# Nanobody design against an XRE-family helix-turn-helix domain

A leucine with an arginine beside it marks the helical site studied here, on the XRE-family helix-turn-helix domain of a DNA-binding transcriptional regulator from Bittarella massiliensis. All structures were computed, and the binding changes reflect a prediction model's assessment rather than measurement.

Target: MDRFKRVAVQFGLRLRLAREARGLTQEKMAELCGISPRHYHNLENGHTNPSLATALRISSQLGFSLDSLREEVM

Starting nanobody: QVQLVESGGGLVQAGGSLRLSCAVSGRTSNIAYMGWFRQAPGKEREFVATILLSDDSTLYADSVKGRFTISRDTAKNMVFLQMNSLKIEDTALYYCAVVRLVYDSSGYYLGFKTYWGQGTQVTVSS

Here is the predicted structure of the unmutated complex.
């Protein structure tokens, strides 16, 4: 699996953890993140990478560090 | 494919402590995180704590922060929950959970799969 797919999977993992901690559905989490439910679903399931701006905004909003994903790009 | 066996539950007085353990066996490759959830009678299962295997970062439900500590033994595929300052509202069936990354035979990523134990009962009395 290439580095882009590994990053997408790990970002999705962080979204899932944040959603589970809040007890939210994907639909409610998408609303919280300010993105469509379909886009949220694709991100959480690792099917697409976020843009840099989206990653920075969402990770800051949800309180997780993008640095935790660094090993996947190295 | 993955077997999870919880232990350490029981009856304890409010203010007391318990330590839950979960032994994970079977297909343990590609585990992304391990955690604990709980379910009180008539309620939905709720998140308690998780530990991410890649960097050991932890996450806690607000209701347990400062009282519960999740940890793991990397050599033994075990996860633990140290529960201190227990309250009556902590009474629940506690489930160990493991989330694995799943791939098909070609290496195509299919998503996450969650495996659950049978649970261990924690009962806190006044």
């Amino acid at each position: 699996m290439d580095r882009f797919k590994r990053v997408a999977v790990q970002f999705g993992l962080r979204l899932r953890l944040a959603r589970e901690a809040r007890g939210l559905t994907q639909e409610k989490m998408a609303e919280l993140c300010g993105i469509s439910p379909r886009h949220y679903h694709n991100l959480e399931n690792g099917h697409t990478n976020p843009s840099l701006a989206t990653a920075l905004r969402i990770s800051s909003q949800l309180g997780f560090s993008l640095d935790s994903l660094r090993e996947e790009v190295m | 494919q993955v077997q999870l066996v919880e232990s350490g539950g029981g009856l304890v007085q409010a203010g007391g402590s318990l330590r839950l353990s979960c032994a994970v066996s079977g297909r343990t490759s590609n585990i992304a995180y391990m955690g604990w959830f709980r379910q009180a009678p008539g309620k939905e299962r709720e998140f308690v704590a998780t530990i991410l295997l890649s960097d050991d970062s932890t996450l806690y439900a607000d209701s347990v922060k400062g009282r519960f500590t999740i940890s793991r033994d990397t050599a033994k595929n075990m996860v633990f929950l140290q529960m201190n300052s227990l309250k009556i509202e902590d009474t629940a069936l506690y489930y160990c959970a493991v989330v694995r990354l799943v791939y098909d035979s070609s290496g195509y990523y299919l998503g996450f799969k969650t495996y659950w134990g049978q649970g261990t009962q924690v009962t806190v009395s006044s």

Residues are numbered sequentially along each chain, without an antibody numbering scheme. Initially, the binder's CDR1 lay against target Leu13 and Leu17, CDR2 reached Arg14 and Leu17, and CDR3 met Met1, Val9 and Arg16. Every mutation was in the binder, and each round was compared with the baseline, the best design up to that point.

## Round 1: Arg100Ala, Phe112Leu

Arg100Ala with Phe112Leu was predicted to enhance affinity and became the baseline. In CDR3, position 100 had no stable target contact either way. Phe112 had rested on target Arg16; leucine added packing against Leu13 and a backbone hydrogen bond to Asn45. It may have fitted more snugly, though neither mutation was tried alone.

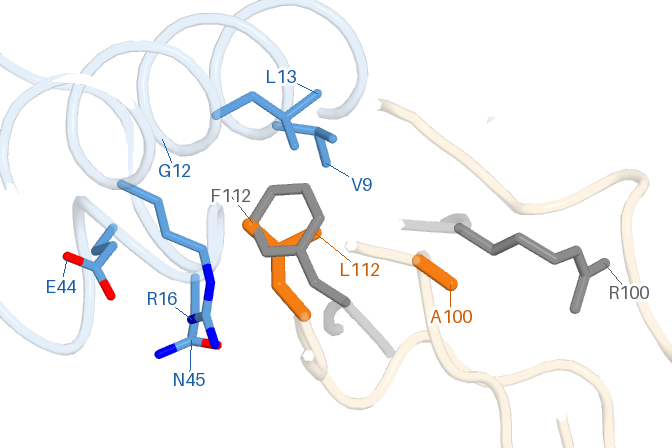
Phe112Leu and Arg100Ala with target Leu13, Arg16 and Asn45; old side chains are gray, new ones orange and target residues blue. Dashes in these pictures mark polar contacts in a single prediction; the discussion ignores those that don't recur across predictions.

## Round 2: Tyr33Trp, Val99Ala

Predicted binding after Tyr33Trp and Val99Ala was far worse than the baseline's. CDR1's Tyr33 had covered target Leu13 and Leu17 and hydrogen-bonded to Glu20, while CDR3's Val99 lay against Arg16. The variant could not be reliably placed, leaving the cause open.

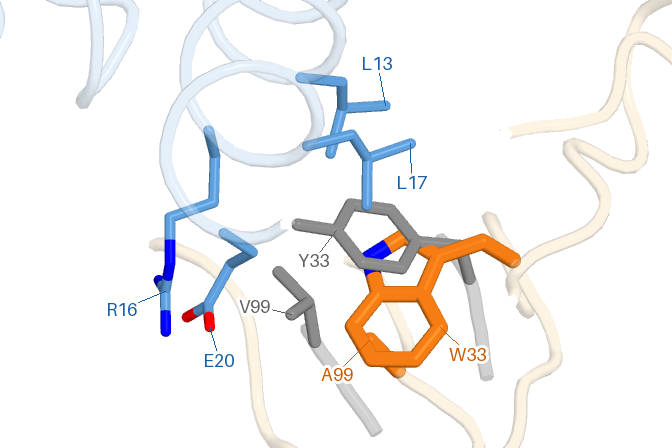
Tyr33Trp and Val99Ala with target Leu13, Arg16, Leu17 and Glu20.

## Round 3: Val99Asn

Val99Asn was a likely setback for binding. Valine had packed against target Arg16, whereas asparagine only grazed it and Leu13. A polar amide probably suited these carbon-rich side chains poorly.

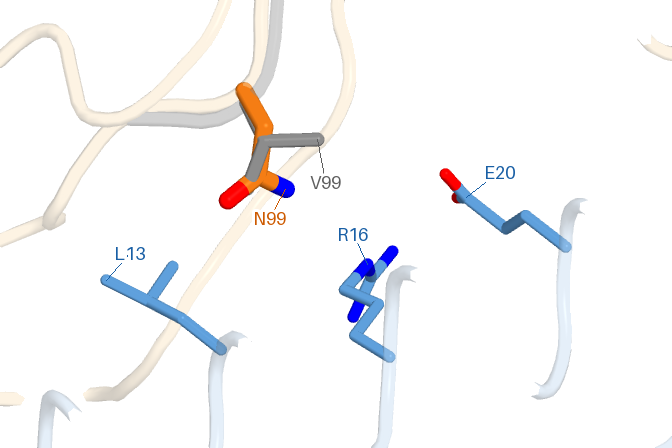
Val99Asn with target Leu13 and Arg16.

## Round 4: Asp55Thr, Thr114Glu

Asp55Thr with Thr114Glu was flagged as probably binding far more loosely than the baseline. CDR2's Asp55 had brushed target Arg14, and CDR3's Thr114 had hydrogen-bonded to Arg16 and Glu20. No dependable complex emerged; repulsion between the new glutamate and Glu20 was one possible cause.

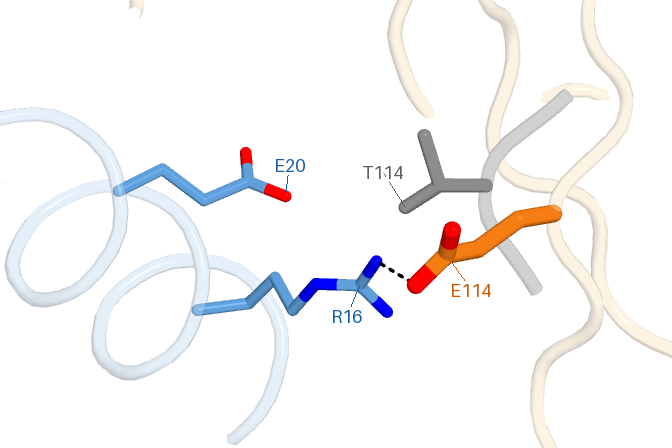
Thr114Glu with target Arg16 and Glu20.

## Round 5: Leu59Lys, Leu112Arg

Leu59Lys and Leu112Arg left a much weaker predicted binder, with no trustworthy placement. CDR2's Leu59 had packed against target Leu17, and Leu112 against Leu13 and Arg16. Positive charges plausibly clashed with this oily, arginine-lined surface.

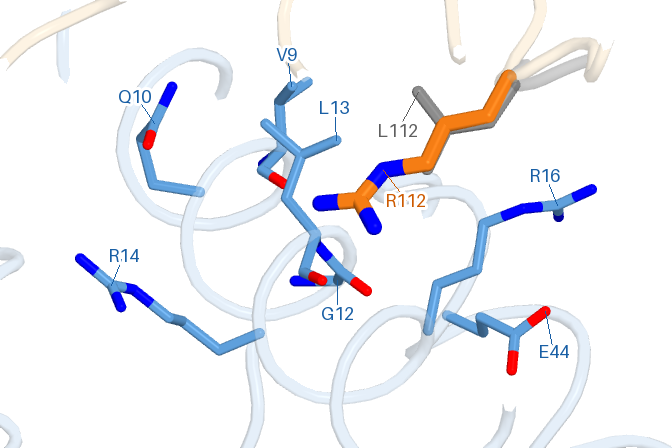
Leu112Arg, overlaid on the earlier design's pose, with target Leu13, Arg14 and Arg16.

## Round 6: Tyr33Leu, Ser57Asp

By the model's reckoning, the Tyr33Leu and Ser57Asp variant bound more weakly than the baseline. Leu33 kept contact with target Leu13 but lost Leu17 and Glu20. In CDR2, Asp57 formed a salt bridge with Arg14, which serine had only skimmed. That charge pair was evidently not enough to benefit the combination.

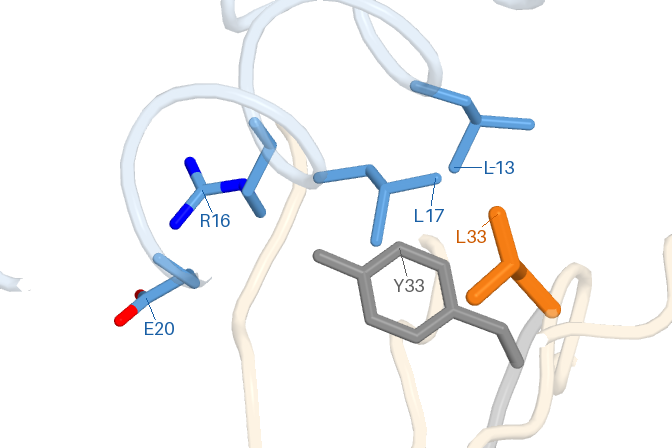
Tyr33Leu with target Leu13, Leu17 and Glu20.

## Round 7: Tyr103Phe, Leu110Ile

Tyr103Phe with Leu110Ile was predicted to be roughly affinity-neutral and was not kept. In CDR3, position 103 lost its packing against target Met1. Position 110 lost its backbone hydrogen bond to His47, and binder Tyr109 also left that histidine. These contacts appeared dispensable.

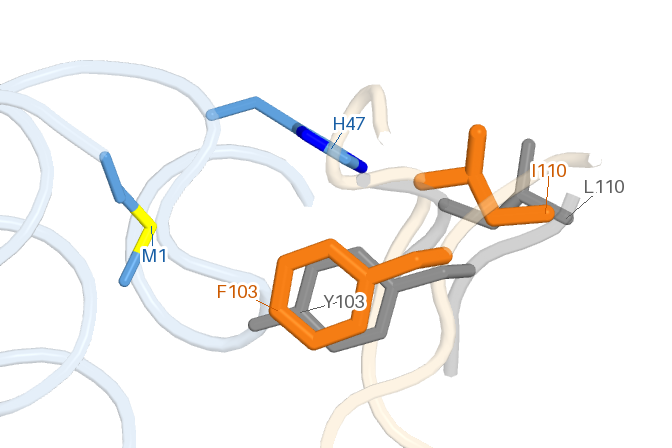
Leu110Ile and Tyr103Phe with target Met1 and His47.

## Round 8: Tyr33Gln, Leu112Asp

After Tyr33Gln and Leu112Asp, modelled binding fell far below the baseline's, and the binder's position became uncertain. Both original side chains had covered target Leu13. Putting a carboxylate near that leucine may have been costly despite neighboring Arg16, but the glutamine could also have contributed.

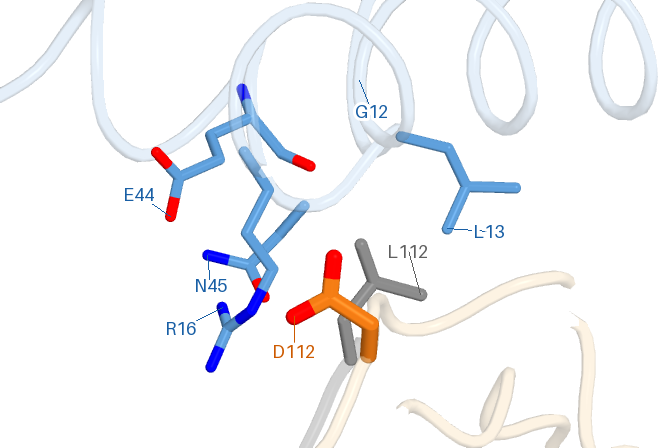
Leu112Asp, overlaid on the earlier design's pose, with target Leu13, Arg16 and Asn45.

## Round 9: Leu59Phe, Thr114Ser

Leu59Phe with Thr114Ser likely weakened binding. Phe59 packed against target Leu17 just as leucine had. Ser114 kept the hydrogen bond to Arg16 but lost the one to Glu20, perhaps because its hydroxyl was less constrained without threonine's methyl group.

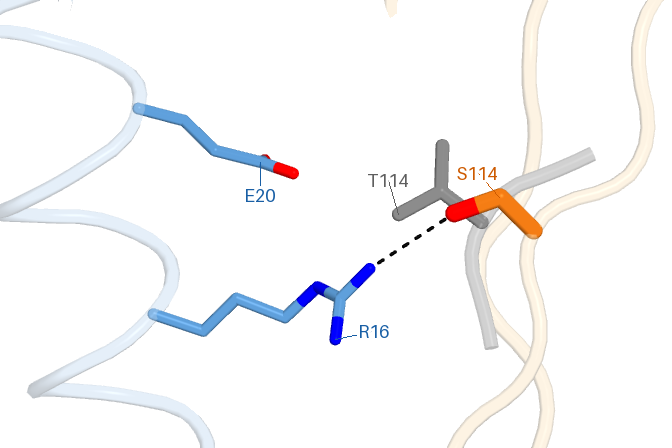
Thr114Ser with target Arg16 and Glu20.

## Round 10: Val99Ile, Leu101Ile

Val99Ile and Leu101Ile were flagged as probably loosening binding. In CDR3, position 101 stayed on target Val9, and Ile99 reached Leu13 as well as Arg16. However, binder Leu112 lost its Arg16 packing and Asn45 hydrogen bond, suggesting that the isoleucines disturbed the loop's fit.

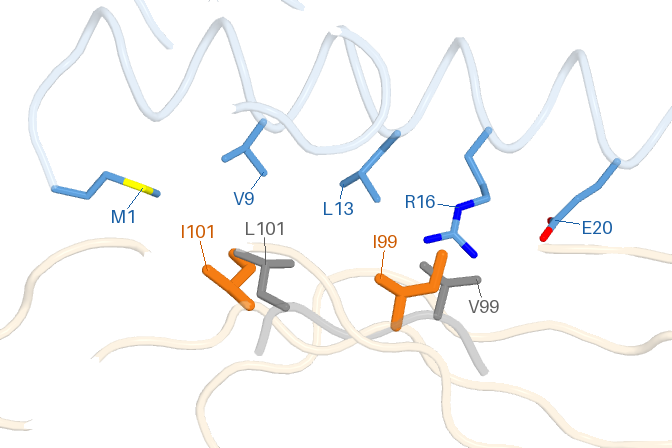
Val99Ile and Leu101Ile with target Val9, Leu13 and Arg16.

## Round 11: Ala32Gly, Leu52Phe

Ala32Gly and Leu52Phe left a much stronger predicted binder, which became the baseline. CDR2's Leu52 had scarcely reached target Arg14, but phenylalanine spread across Leu13, Arg14 and Leu17. A flat ring suits both leucines and an arginine's hydrocarbon stem. In CDR1, Gly32 gave up most of alanine's Leu13 contact and may have made room; their separate contributions remained unknown.

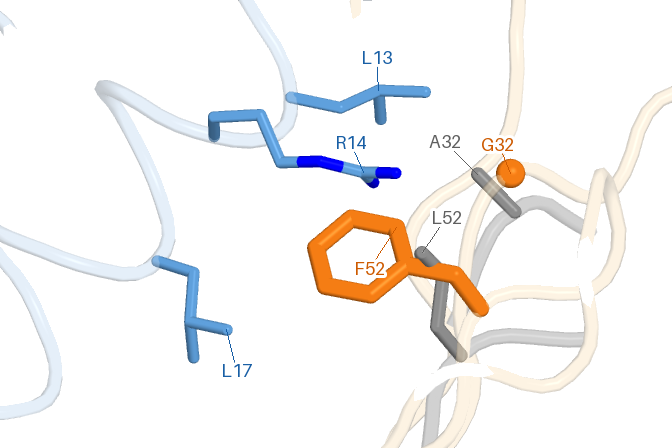
Leu52Phe and Ala32Gly with target Leu13, Arg14 and Leu17.

## Round 12: Phe52Asp, Val99Ala

The model reckoned the Phe52Asp and Val99Ala variant far weaker than the baseline and found no convincing complex. Aspartate removed the ring covering target Leu13, Arg14 and Leu17, while alanine shortened the side chain against Arg16. Lost nonpolar packing was a plausible explanation.

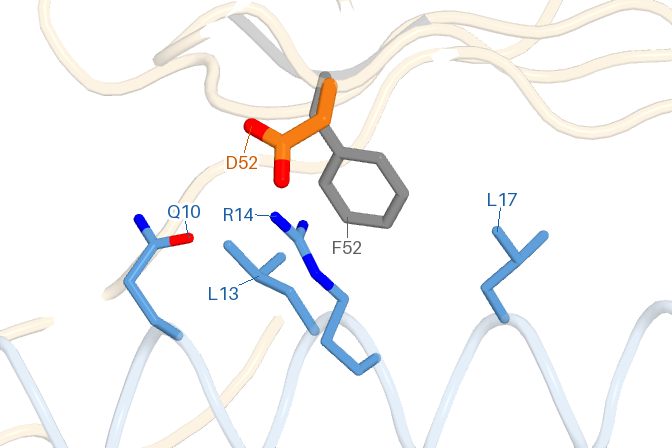
Phe52Asp, overlaid on the earlier design's pose, with target Leu13, Arg14 and Leu17.

## Round 13: Tyr33Asn

Tyr33Asn was predicted to enhance affinity and became the baseline. Asparagine retained only target Leu13, giving up tyrosine's contacts with Leu17 and Glu20. Binder Phe47, Leu59 and Leu112 gained packing against target Glu20, Ala21 and Gly12, respectively. Meanwhile, binder Val99 left Arg16, and the Leu112–Asn45 and Thr114–Glu20 hydrogen bonds disappeared. The interface seemed to resettle, but the contacts did not clearly explain the gain.

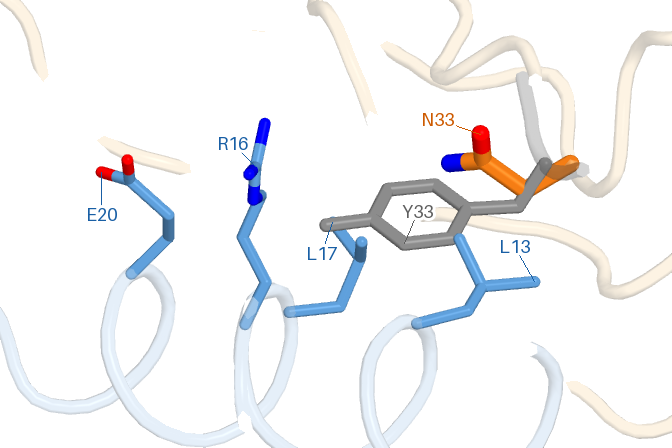
Tyr33Asn with target Leu13, Leu17 and Glu20.

## Round 14: Gly32Lys, Phe52Trp

Expected binding after Gly32Lys and Phe52Trp was much worse than the baseline's. Lys32 packed against target Leu13, which glycine had only brushed, but position 52 lost that leucine while keeping Arg14 and Leu17. Binder Asn33 also left Leu13, and Ser54 lost its hydrogen bond to Arg14. The larger side chains may have crowded the site.

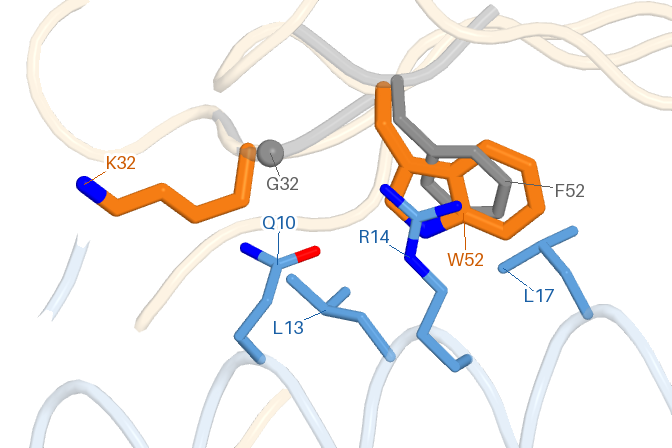
Phe52Trp and Gly32Lys with target Leu13, Arg14 and Leu17.

## Round 15: Thr50Tyr, Lys113Trp

Thr50Tyr with Lys113Trp was likely a large setback. Neither gained a partner: CDR2's position 50 still met target Leu17, and CDR3's position 113 still only skimmed Arg16. Some contacts returned elsewhere, but binder Asn33, Phe47 and Ser54 lost target Leu13, Glu20 and Arg14, respectively, possibly displaced by the added bulk.

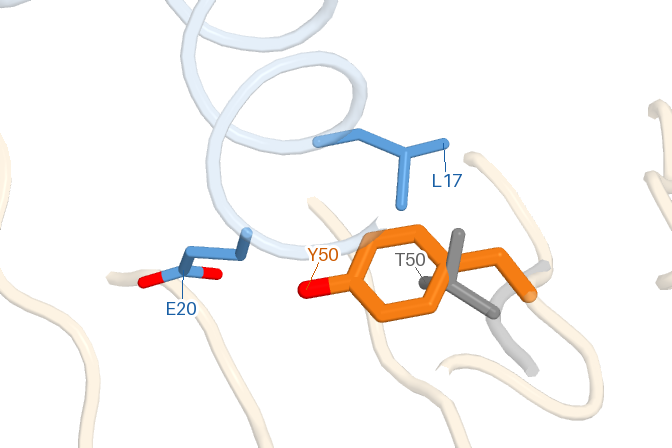
Thr50Tyr with target Leu17 and Glu20.

## Round 16: Asn33Phe, Leu112Glu

Asn33Phe with Leu112Glu was flagged as probably far looser than the baseline. Phe33 added target Leu17 to its Leu13 contact. Glu112 formed a salt bridge with Arg16 but abandoned Gly12, Leu13 and Asn45, and the binder shifted. The charge pair apparently could not replace leucine's packing, although Phe33 may have shared responsibility.

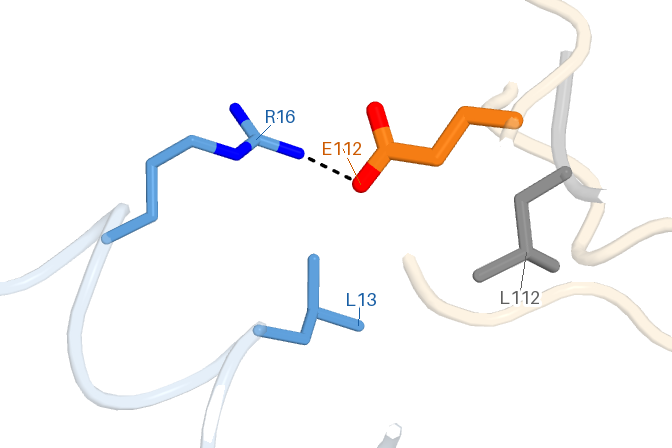
Leu112Glu with target Leu13 and Arg16, the old binder overlaid on the new pose.

## Round 17: Tyr109Asp

Tyr109Asp left an about equally good predicted binder and was not adopted. This CDR3 tyrosine had packed against target Lys5, Val9 and His47 and hydrogen-bonded to the Asn45 backbone. Aspartate instead formed a salt bridge with Lys5, while binder Leu112 picked up Val9 and Asn45. The exchanges seemed to balance.

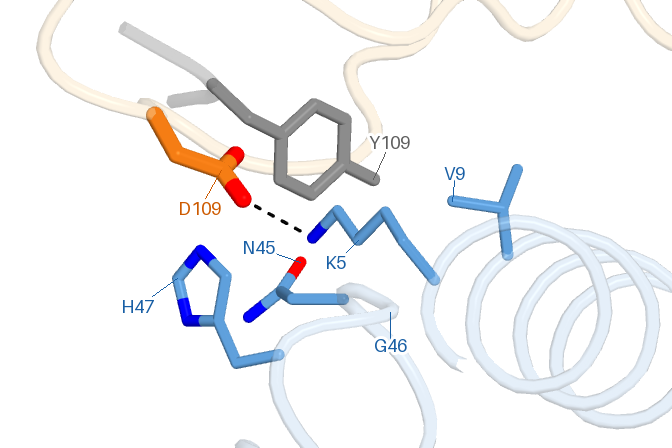
Tyr109Asp with target Lys5, Val9, Asn45 and His47.

## Round 18: Leu110Ser, Leu112Trp

By the model's reckoning, Leu110Ser with Leu112Trp bound more weakly than the baseline. Ser110 preserved the backbone hydrogen bond to target His47. Trp112 kept Leu13 and Asn45 and added Val9, with hydrogen bonds to the latter two, but lost Gly12 and Arg16. The contacts alone did not account for the decline.

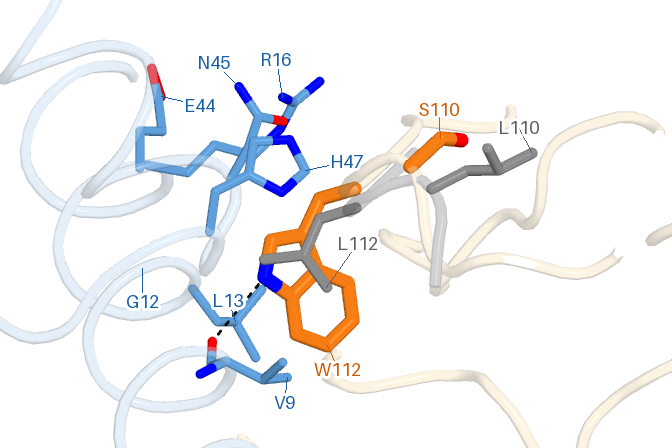
Leu112Trp and Leu110Ser with target Val9, Leu13, Asn45 and His47.

## Round 19: Val99Pro, Leu112Ile

Val99Pro with Leu112Ile was predicted to reduce affinity sharply. Position 99 lost target Leu13, and Ile112 merely grazed it, surrendering leucine's other contacts. Binder Asn33, Phe37 and Thr50 also lost packing. Proline's rigidity and isoleucine's branching near the backbone may have reshaped CDR3.

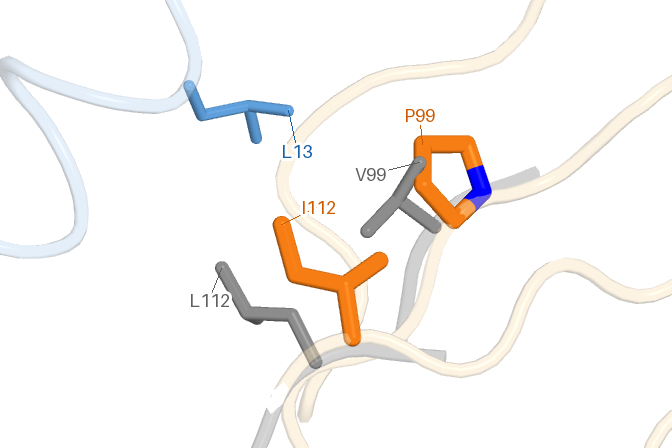
Leu112Ile and Val99Pro with target Leu13, the old binder overlaid on the new pose.

## The final design

The best design came from round 13 and carried Ala32Gly, Tyr33Asn, Leu52Phe, Arg100Ala and Phe112Leu. It was predicted to bind far better than the start, with a confidently modelled interface.

Final nanobody: QVQLVESGGGLVQAGGSLRLSCAVSGRTSNIGNMGWFRQAPGKEREFVATIFLSDDSTLYADSVKGRFTISRDTAKNMVFLQMNSLKIEDTALYYCAVVALVYDSSGYYLGLKTYWGQGTQVTVSS

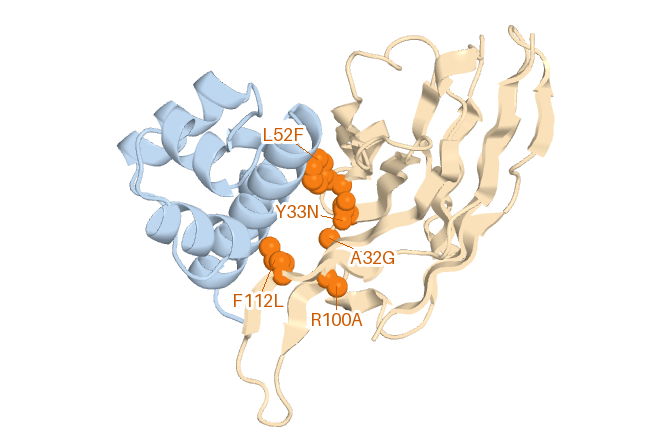
The final complex, with the target pale blue, the binder pale orange and side chains that differ from the start as orange spheres.

## What the target wants

The predictions favored closely fitted nonpolar cover for target Leu13 and Leu17: binder Phe52 across both, Val99 and Leu112 against Leu13, and Thr50 and framework Phe47 against Leu17. Small residues suited CDR1, with glycine at 32 alongside Phe52, and asparagine preferred to tyrosine at 33.

Polar partners surrounded this core. Binder Ser54, Asp55 and Ser57 engaged target Arg14, and Thr114 hydrogen-bonded to Arg16. Binder position 109 accepted either an aromatic ring or an acid facing Lys5.

Although most mutations were tried in pairs, the predictions argued against charges at binder positions 52 and 112, replacing Val99, and extra bulk at 32, 50 or 52. They favored preserving the fit around the target's leucines over adding salt bridges at its expense.